# Substitutions in a minibinder against CspA

The target was the cold shock-like protein CspA from Alphaproteobacteria.

Target sequence: MAKGEVRWFNYKKGYGFISQDGQEENDVFVHISAVKASGITKLQEGQKVEYEIKEQKNGKMAAENLKTSE

Starting binder sequence: SAVDRSRLSPRARLWYGAAQIIVEEALSAGLVRSRARAYRVYRRFARRFARLVRRGRDSDAALRRLFDDFIDVLLQ

Computed backbone of the complex, before any changes:
């Protein structure tokens, strides 16, 4: 399970990026569908999160199974 | 579209990979007019993306702008 902070999330466009602790130049993409599936109502910039990096149908990686730390 | 992944910065690779996820999520959610149109919009994005990379104009801001435009067109 990876840890990081929400860089930003754009609810109108339905996506955002999360940092990856220890790999600050390798942000992870997150889609609003994963946020909703995690039971999270709102991600806020700077919010600490734990998440899984999961391979999607197209072979690309995205964050899933998010949990807020606070 | 022939995007040469060996020439992509880590950030550019992230934007490129995210576009396919966006298409599939939009299709799954019923937010697009048709699958055929969605992939036409994606292919146009991929061509523009490749052009920016080839010309050395692939700043994070430029790629984000292209990506946001792609979402807007996709959801029309």
């Amino acid at each position: 399970m990876a840890k990081g902070e929400v860089r930003w999330f754009n609810y109108k466009k339905g996506y955002g990026f999360i940092s990856q602790d220890g790999q600050e130049e390798n942000d992870v993409f997150v889609h609003i569908s994963a946020v909703k599936a995690s039971g999270i109502t709102k991600l806020q910039e700077g919010q600490k999160v734990e998440y899984e990096i999961k391979e999607q149908k197209n072979g690309k990686m995205a964050a899933e199974n998010l949990k807020t730390s606070e | 579209s022939a995007v040469d992944r060996s020439r992509l910065s880590p950030r550019a690779r992230l934007w490129y990979g995210a576009a396919q996820i966006i298409v599939e999520e939009a299709l799954s959610a019923g937010l697009v007019r048709s699958r055929a149109r969605a992939y036409r919009v994606y292919r146009r994005f991929a061509r523009r993306f490749a052009r920016l990379v080839r010309r050395g104009r692939d700043s994070d801001a430029a790629l984000r702008r292209l990506f946001d435009d792609f979402i807007d067109v996709l959801l029309q």

All structures and outcomes described here came from computational predictions, not from measurements of binding.

## Design 1: F67L

F67L ranked higher than the starting design and became the reference for the next comparison. In binder helix 3, both phenylalanine and leucine lay against target Y15, but with leucine present, binder I22 also reached that ring. The smaller side chain may have let the two helices settle more closely around the tyrosine.

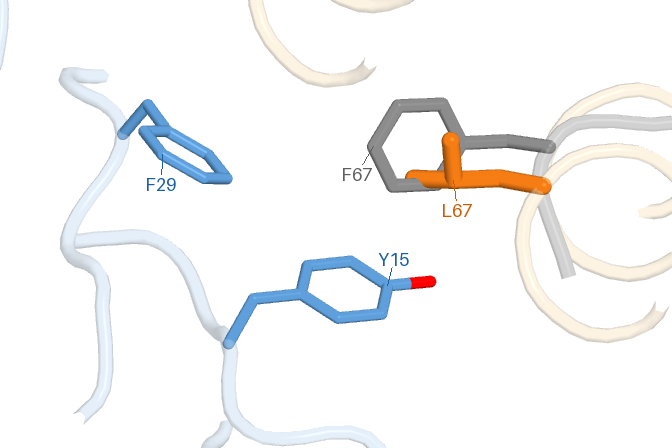
F67L beside target Y15 and F29, with the old side chain in gray, the new one in orange and target residues in blue. Each close-up shows one of several predicted models, with close polar atoms joined by dashes; only those that persist from model to model count as bonds in the text.

## Design 2: R11M

R11M was predicted to diminish binding sharply and was dropped. The arginine in binder helix 1 had formed a salt bridge with target D27, whereas the methionine variant could not be placed reliably on the target. Methionine is long but uncharged, which suggested that the positive charge mattered here.

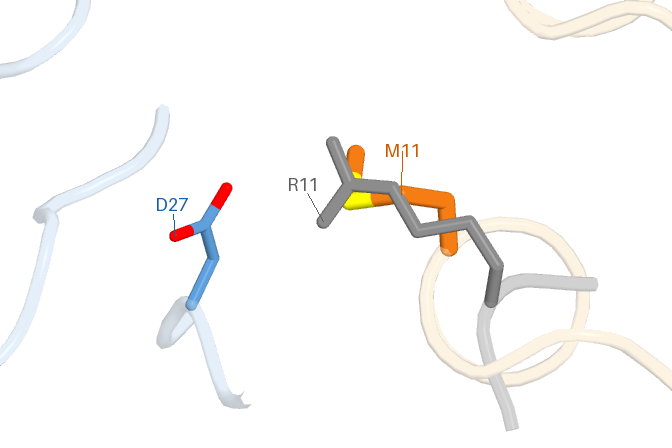
R11M near target D27, with the variant laid onto the reference pose.

## Design 3: E24D

A large boost in binding was predicted for E24D, which was carried into the reference. Glutamate at this helix 1 position had only grazed target N58, while aspartate formed a salt bridge with target K60. The charge was unchanged, so the gain probably came from geometry, with the shorter side chain holding its carboxylate where the lysine could meet it.

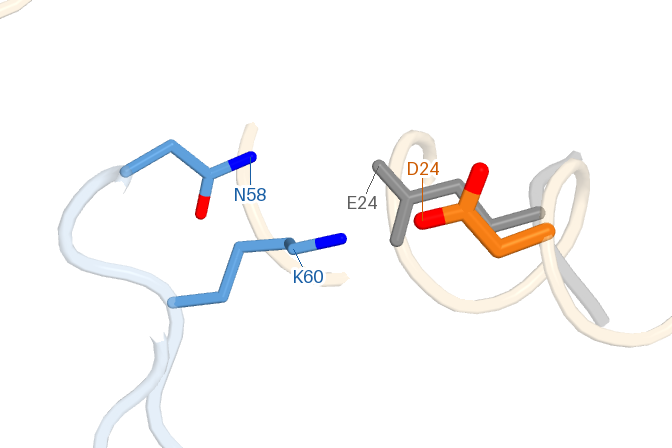
E24D with target N58 and K60.

## Design 4: D72L

With D72L the design ranked far lower, and aspartate was retained. Binder D72, in helix 3, had paired with the positive charge of K13 on a target loop. No dependable complex emerged with leucine, plausibly because a hydrocarbon side chain could not replace that salt bridge.

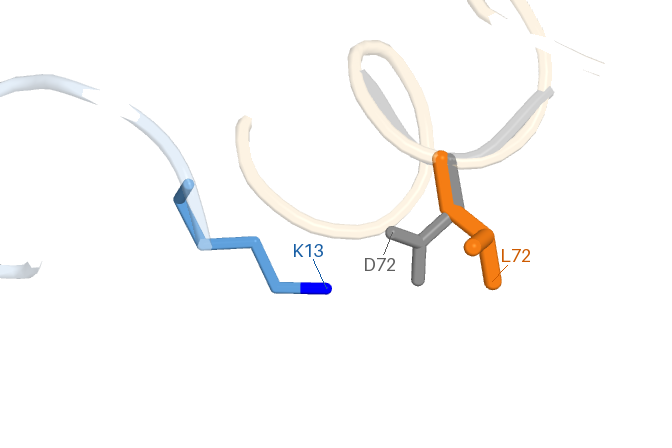
D72L superimposed on the reference pose, next to target K13.

## Design 5: D68N

D68N was predicted to impair binding severely and was not kept. In helix 3, binder D68 had rested against target K13 and hydrogen-bonded to target Y15; the variant's position on the target was uncertain. Asparagine is nearly the same size but neutral, so a carboxylate may have been needed both to accept a strong hydrogen bond and to complement the nearby lysine.

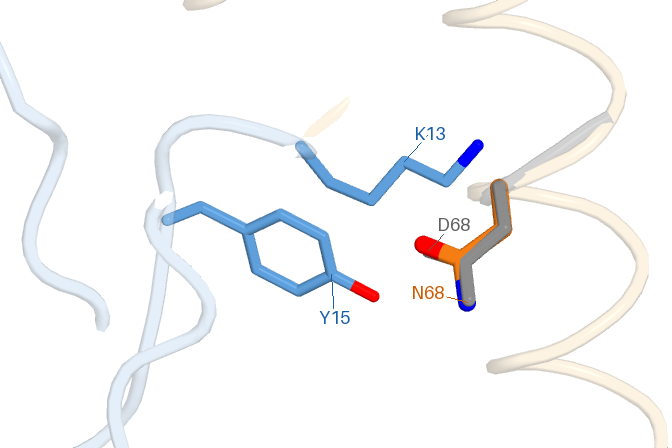
D68N laid onto the reference pose, with target K13 and Y15.

## Design 6: R5E

R5E was predicted to improve binding and joined F67L and E24D in the reference. The arginine, on a binder loop, had hydrogen-bonded to the backbone of target N58, and in the starting design it had sat close to the like charge of target K60. Glutamate formed a salt bridge with K60 instead.

At the same time, binder D24 lost its salt bridge with that lysine, and binder Q20 no longer nestled against it. K60 had in effect changed partners, and the net gain may have reflected a better charge match between the two loops.

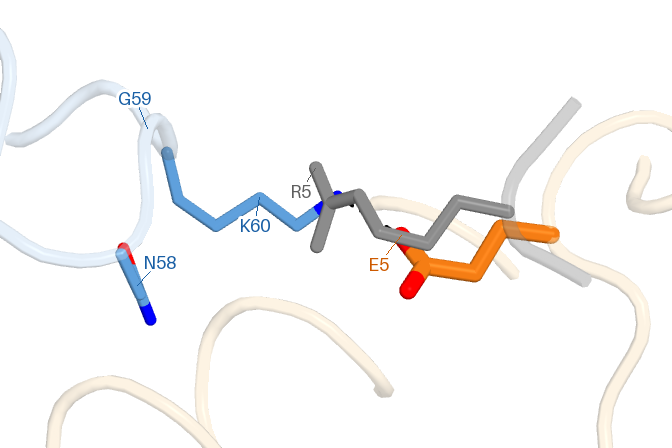
R5E alongside target N58, G59 and K60.

## Design 7: Y16F

Y16F left the ranking essentially unchanged, so the reference kept tyrosine. Neither ring at this helix 1 position made a lasting contact with the target, consistent with the hydroxyl group contributing little to the interface.

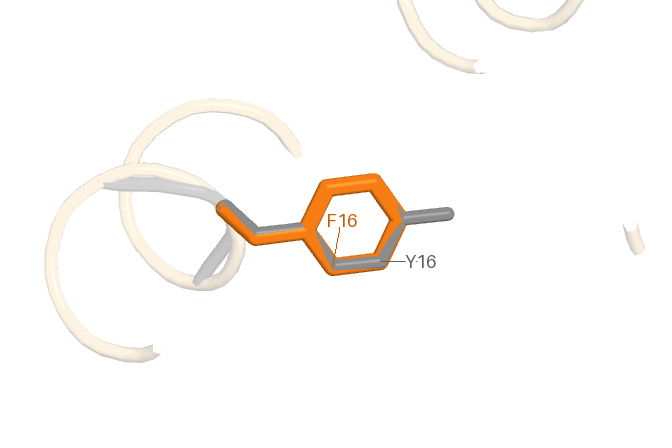
Y16F, with no target residue close enough to be drawn.

## Design 8: I71D

I71D ranked far below the reference and was set aside. Like isoleucine, aspartate at this helix 3 position touched target Y15, but binder W15 lost its own contact with that ring. Placing a charge beside an aromatic surface probably carried a desolvation cost and disturbed the hydrophobic side chains gathered there.

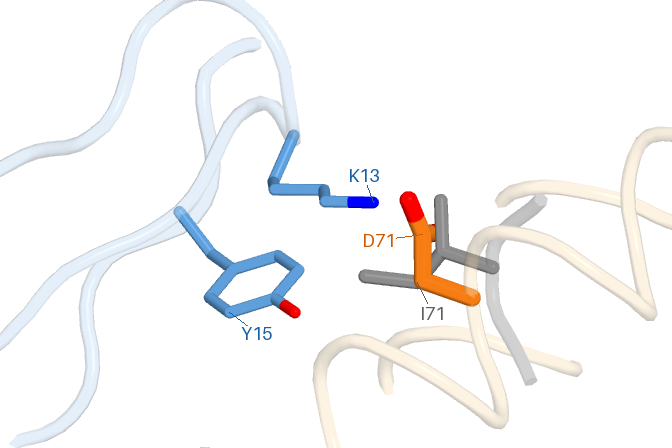
I71D with target K13 and Y15.

## Design 9: I21L

Predicted binding diminished with I21L, and isoleucine stayed. From helix 1, both isomers contacted target F29, Q56 and K60, so the contacts did not explain the drop. Leucine branches one carbon farther from the backbone, and that shape may have fitted less well.

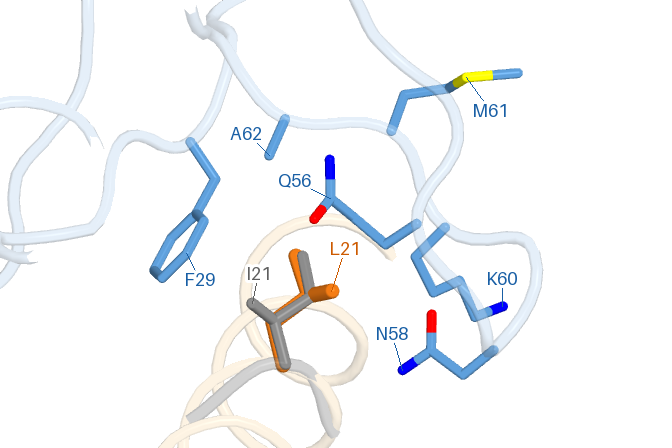
I21L among target F29, Q56, K60 and their neighbors.

## Design 10: S28R

S28R ranked about level with the reference and was not adopted. The serine in binder helix 1 had hydrogen-bonded to target K57, while arginine found no consistent partner. That bond to a target loop therefore appeared to be worth little.

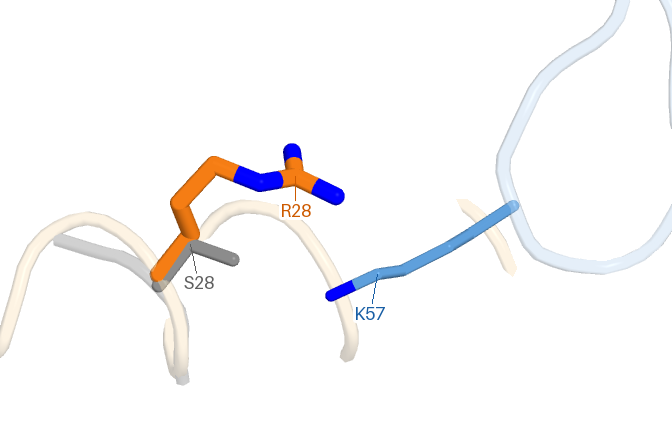
S28R near target K57.

## Design 11: Q20I

No appreciable change in binding was predicted for Q20I, and glutamine remained. In helix 1, binder Q20 had only brushed target N58 and K60, whereas isoleucine sat firmly against both. The closer contact brought no evident benefit, perhaps because these polar residues offered little to a hydrophobic side chain.

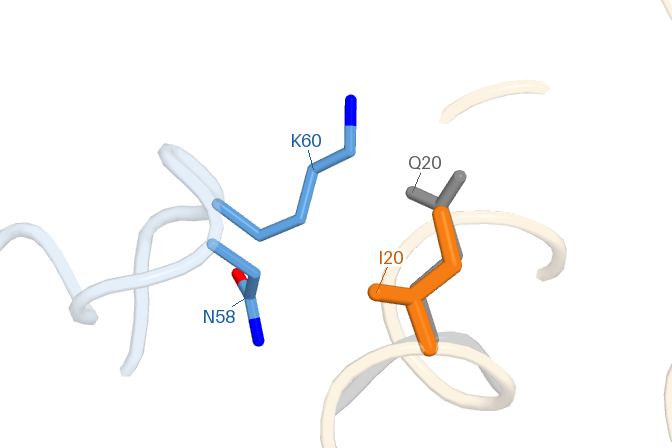
Q20I beside target N58 and K60.

## Design 12: E25L

E25L was predicted neither to improve nor to impair binding noticeably, so the reference stood. Binder E25, in helix 1, had leaned on target H31 and hydrogen-bonded to target S33. Leucine preserved only the histidine contact. Either the hydrogen bond contributed little, or nonpolar contact with the ring made up for its loss.

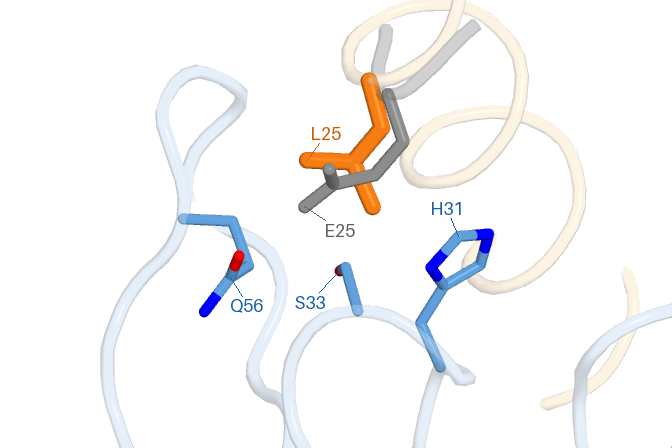
E25L with target H31, S33 and Q56.

## Design 13: S28Y

The ranking held roughly steady with S28Y, which was not carried forward. Tyrosine gave up the serine's hydrogen bond to target K57 and made only glancing contact with that lysine. Together with S28R, this suggested that binder position 28 had room for large side chains but gained nothing from those tried.

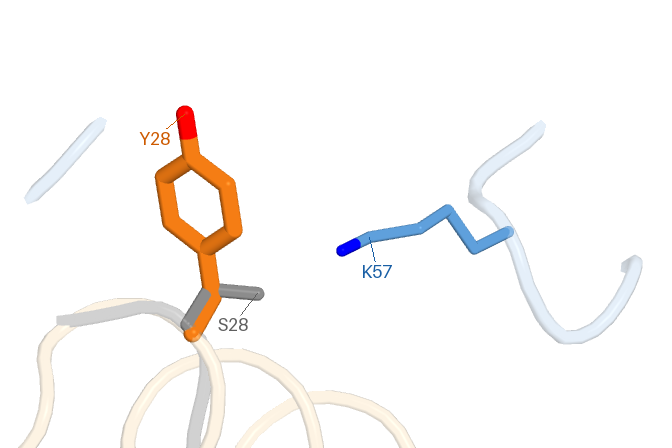
S28Y next to target K57.

## Design 14: R11E

R11E was predicted to impair binding greatly and was discarded. In the reference, binder R11 formed a salt bridge with target D27 while lying near the like charge of target R7. Glutamate might have been expected to suit R7, but it held no stable contact with the target and may have been repelled by D27. Both a neutral and an acidic replacement had now ranked far below arginine.

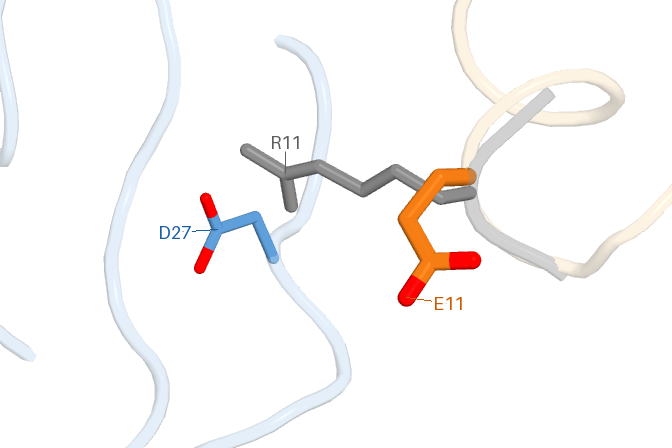
R11E near target D27.

## Design 15: D60E

D60E ranked much the same as the reference, which kept aspartate. Binder D60, in helix 3, had no persistent target contact. The longer glutamate reached target R7 to form a salt bridge, but also approached the negative charge of target D27. Meanwhile, binder R11 lost both its bridge to D27 and its unfavorable proximity to R7.

These gains and losses may have canceled. The bridge from binder R11 thus seemed dispensable when another charge pair formed nearby, and it may not have been the whole reason arginine was favored.

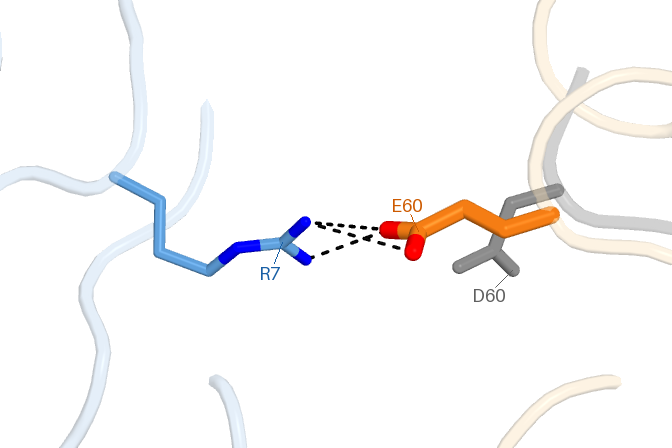
D60E with target R7.

## Design 16: D68W

A steep fall in predicted binding followed D68W, and the substitution was rejected. The aspartate had touched target K13 and hydrogen-bonded to target Y15, but tryptophan yielded no trustworthy binding arrangement. Its bulk may have crowded the site. Since the much smaller asparagine had also ranked far lower, however, loss of the carboxylate was the simpler explanation for both.

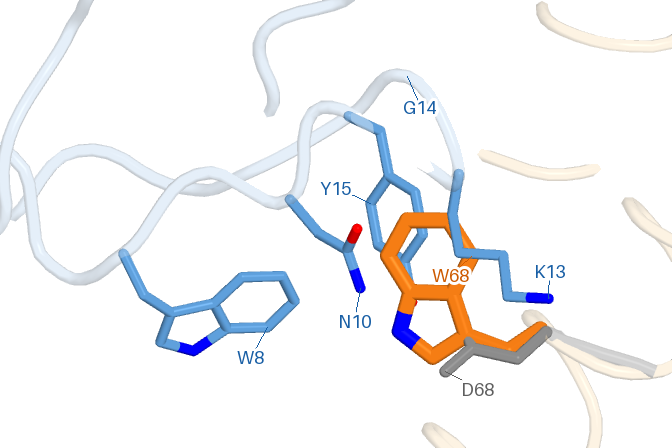
D68W overlaid on the reference pose, among target W8, N10, K13, G14 and Y15.

## Design 17: L14D

L14D ranked much lower, leaving the reference as it was. In helix 1, binder L14 had lain against target F17 and D27. Aspartate lost the F17 contact and instead hydrogen-bonded to target N26 and the backbone of target D27, while binder E25 lost its bond to target S33. The new polar contacts apparently could not compensate for uncovering an aromatic surface and bringing a negative charge near D27.

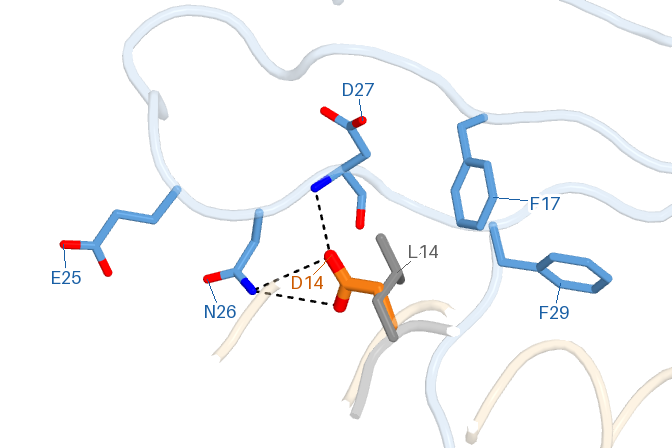
L14D with the target's F17, E25, N26, D27 and F29.

## Design 18: I21T

I21T had little effect on predicted binding and was not taken forward. Threonine kept the contact with target F29, lost those with target Q56 and K60, and added a hydrogen bond to target N58, which may have offset the loss. Threonine also shares isoleucine's branching at the beta carbon, which the lower-ranked leucine lacks, so shape possibly mattered more here than hydrophobicity alone.

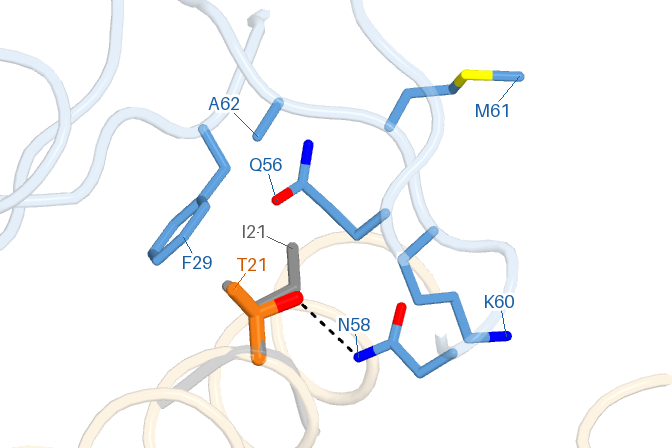
I21T among target F29, Q56, N58, K60 and their neighbors.

## Final design: R5E+E24D+F67L

The best design overall carried R5E+E24D+F67L. It ranked far higher than the starting design, and its interface was predicted with confidence.

Final binder sequence: SAVDESRLSPRARLWYGAAQIIVDEALSAGLVRSRARAYRVYRRFARRFARLVRRGRDSDAALRRLLDDFIDVLLQ

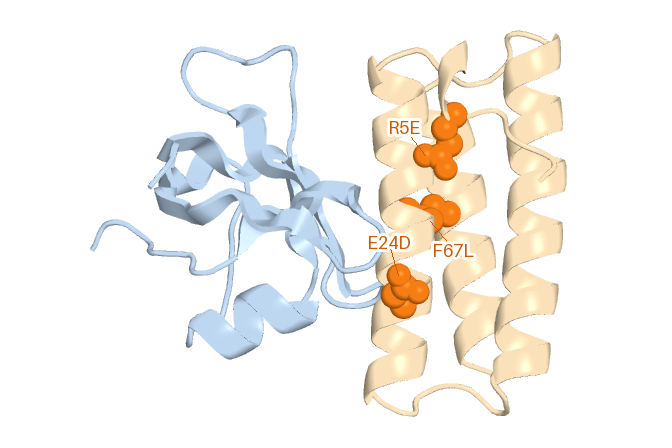
The whole final complex, with the target in pale blue, the binder in pale orange and the side chains of R5E+E24D+F67L as orange spheres.

## What the predictions favored against CspA

The predictions favored hydrophobic cover for the aromatic residues on the target's strands. Binder L14, W15, A18, I21 and I22 in helix 1 together covered target W8, Y15, F17 and F29. From helix 3, binder L67 and I71 met target Y15, and binder R64 lay against target W8. Leucine was preferred to phenylalanine at position 67, and isoleucine or threonine to leucine at position 21. Positions 15, 18, 22 and 64 were never varied, so their roles rested on modelled contacts alone.

Around this patch, the predictions favored complementary charges: binder R11 facing target D27, binder D68 and D72 by target K13, and an acidic partner for target K60. Aspartate at binder position 24 filled that last role until glutamate at position 5 took it over. Binder positions 16, 20, 25, 28 and 60 tolerated the substitutions tried, without a predicted gain.

The changes to avoid, according to these predictions, were placing aspartate at the binder's hydrophobic positions 14 and 71, removing or reversing the positive charge at 11, and giving up the carboxylate at 68 or 72, even for a replacement as similar as asparagine at 68.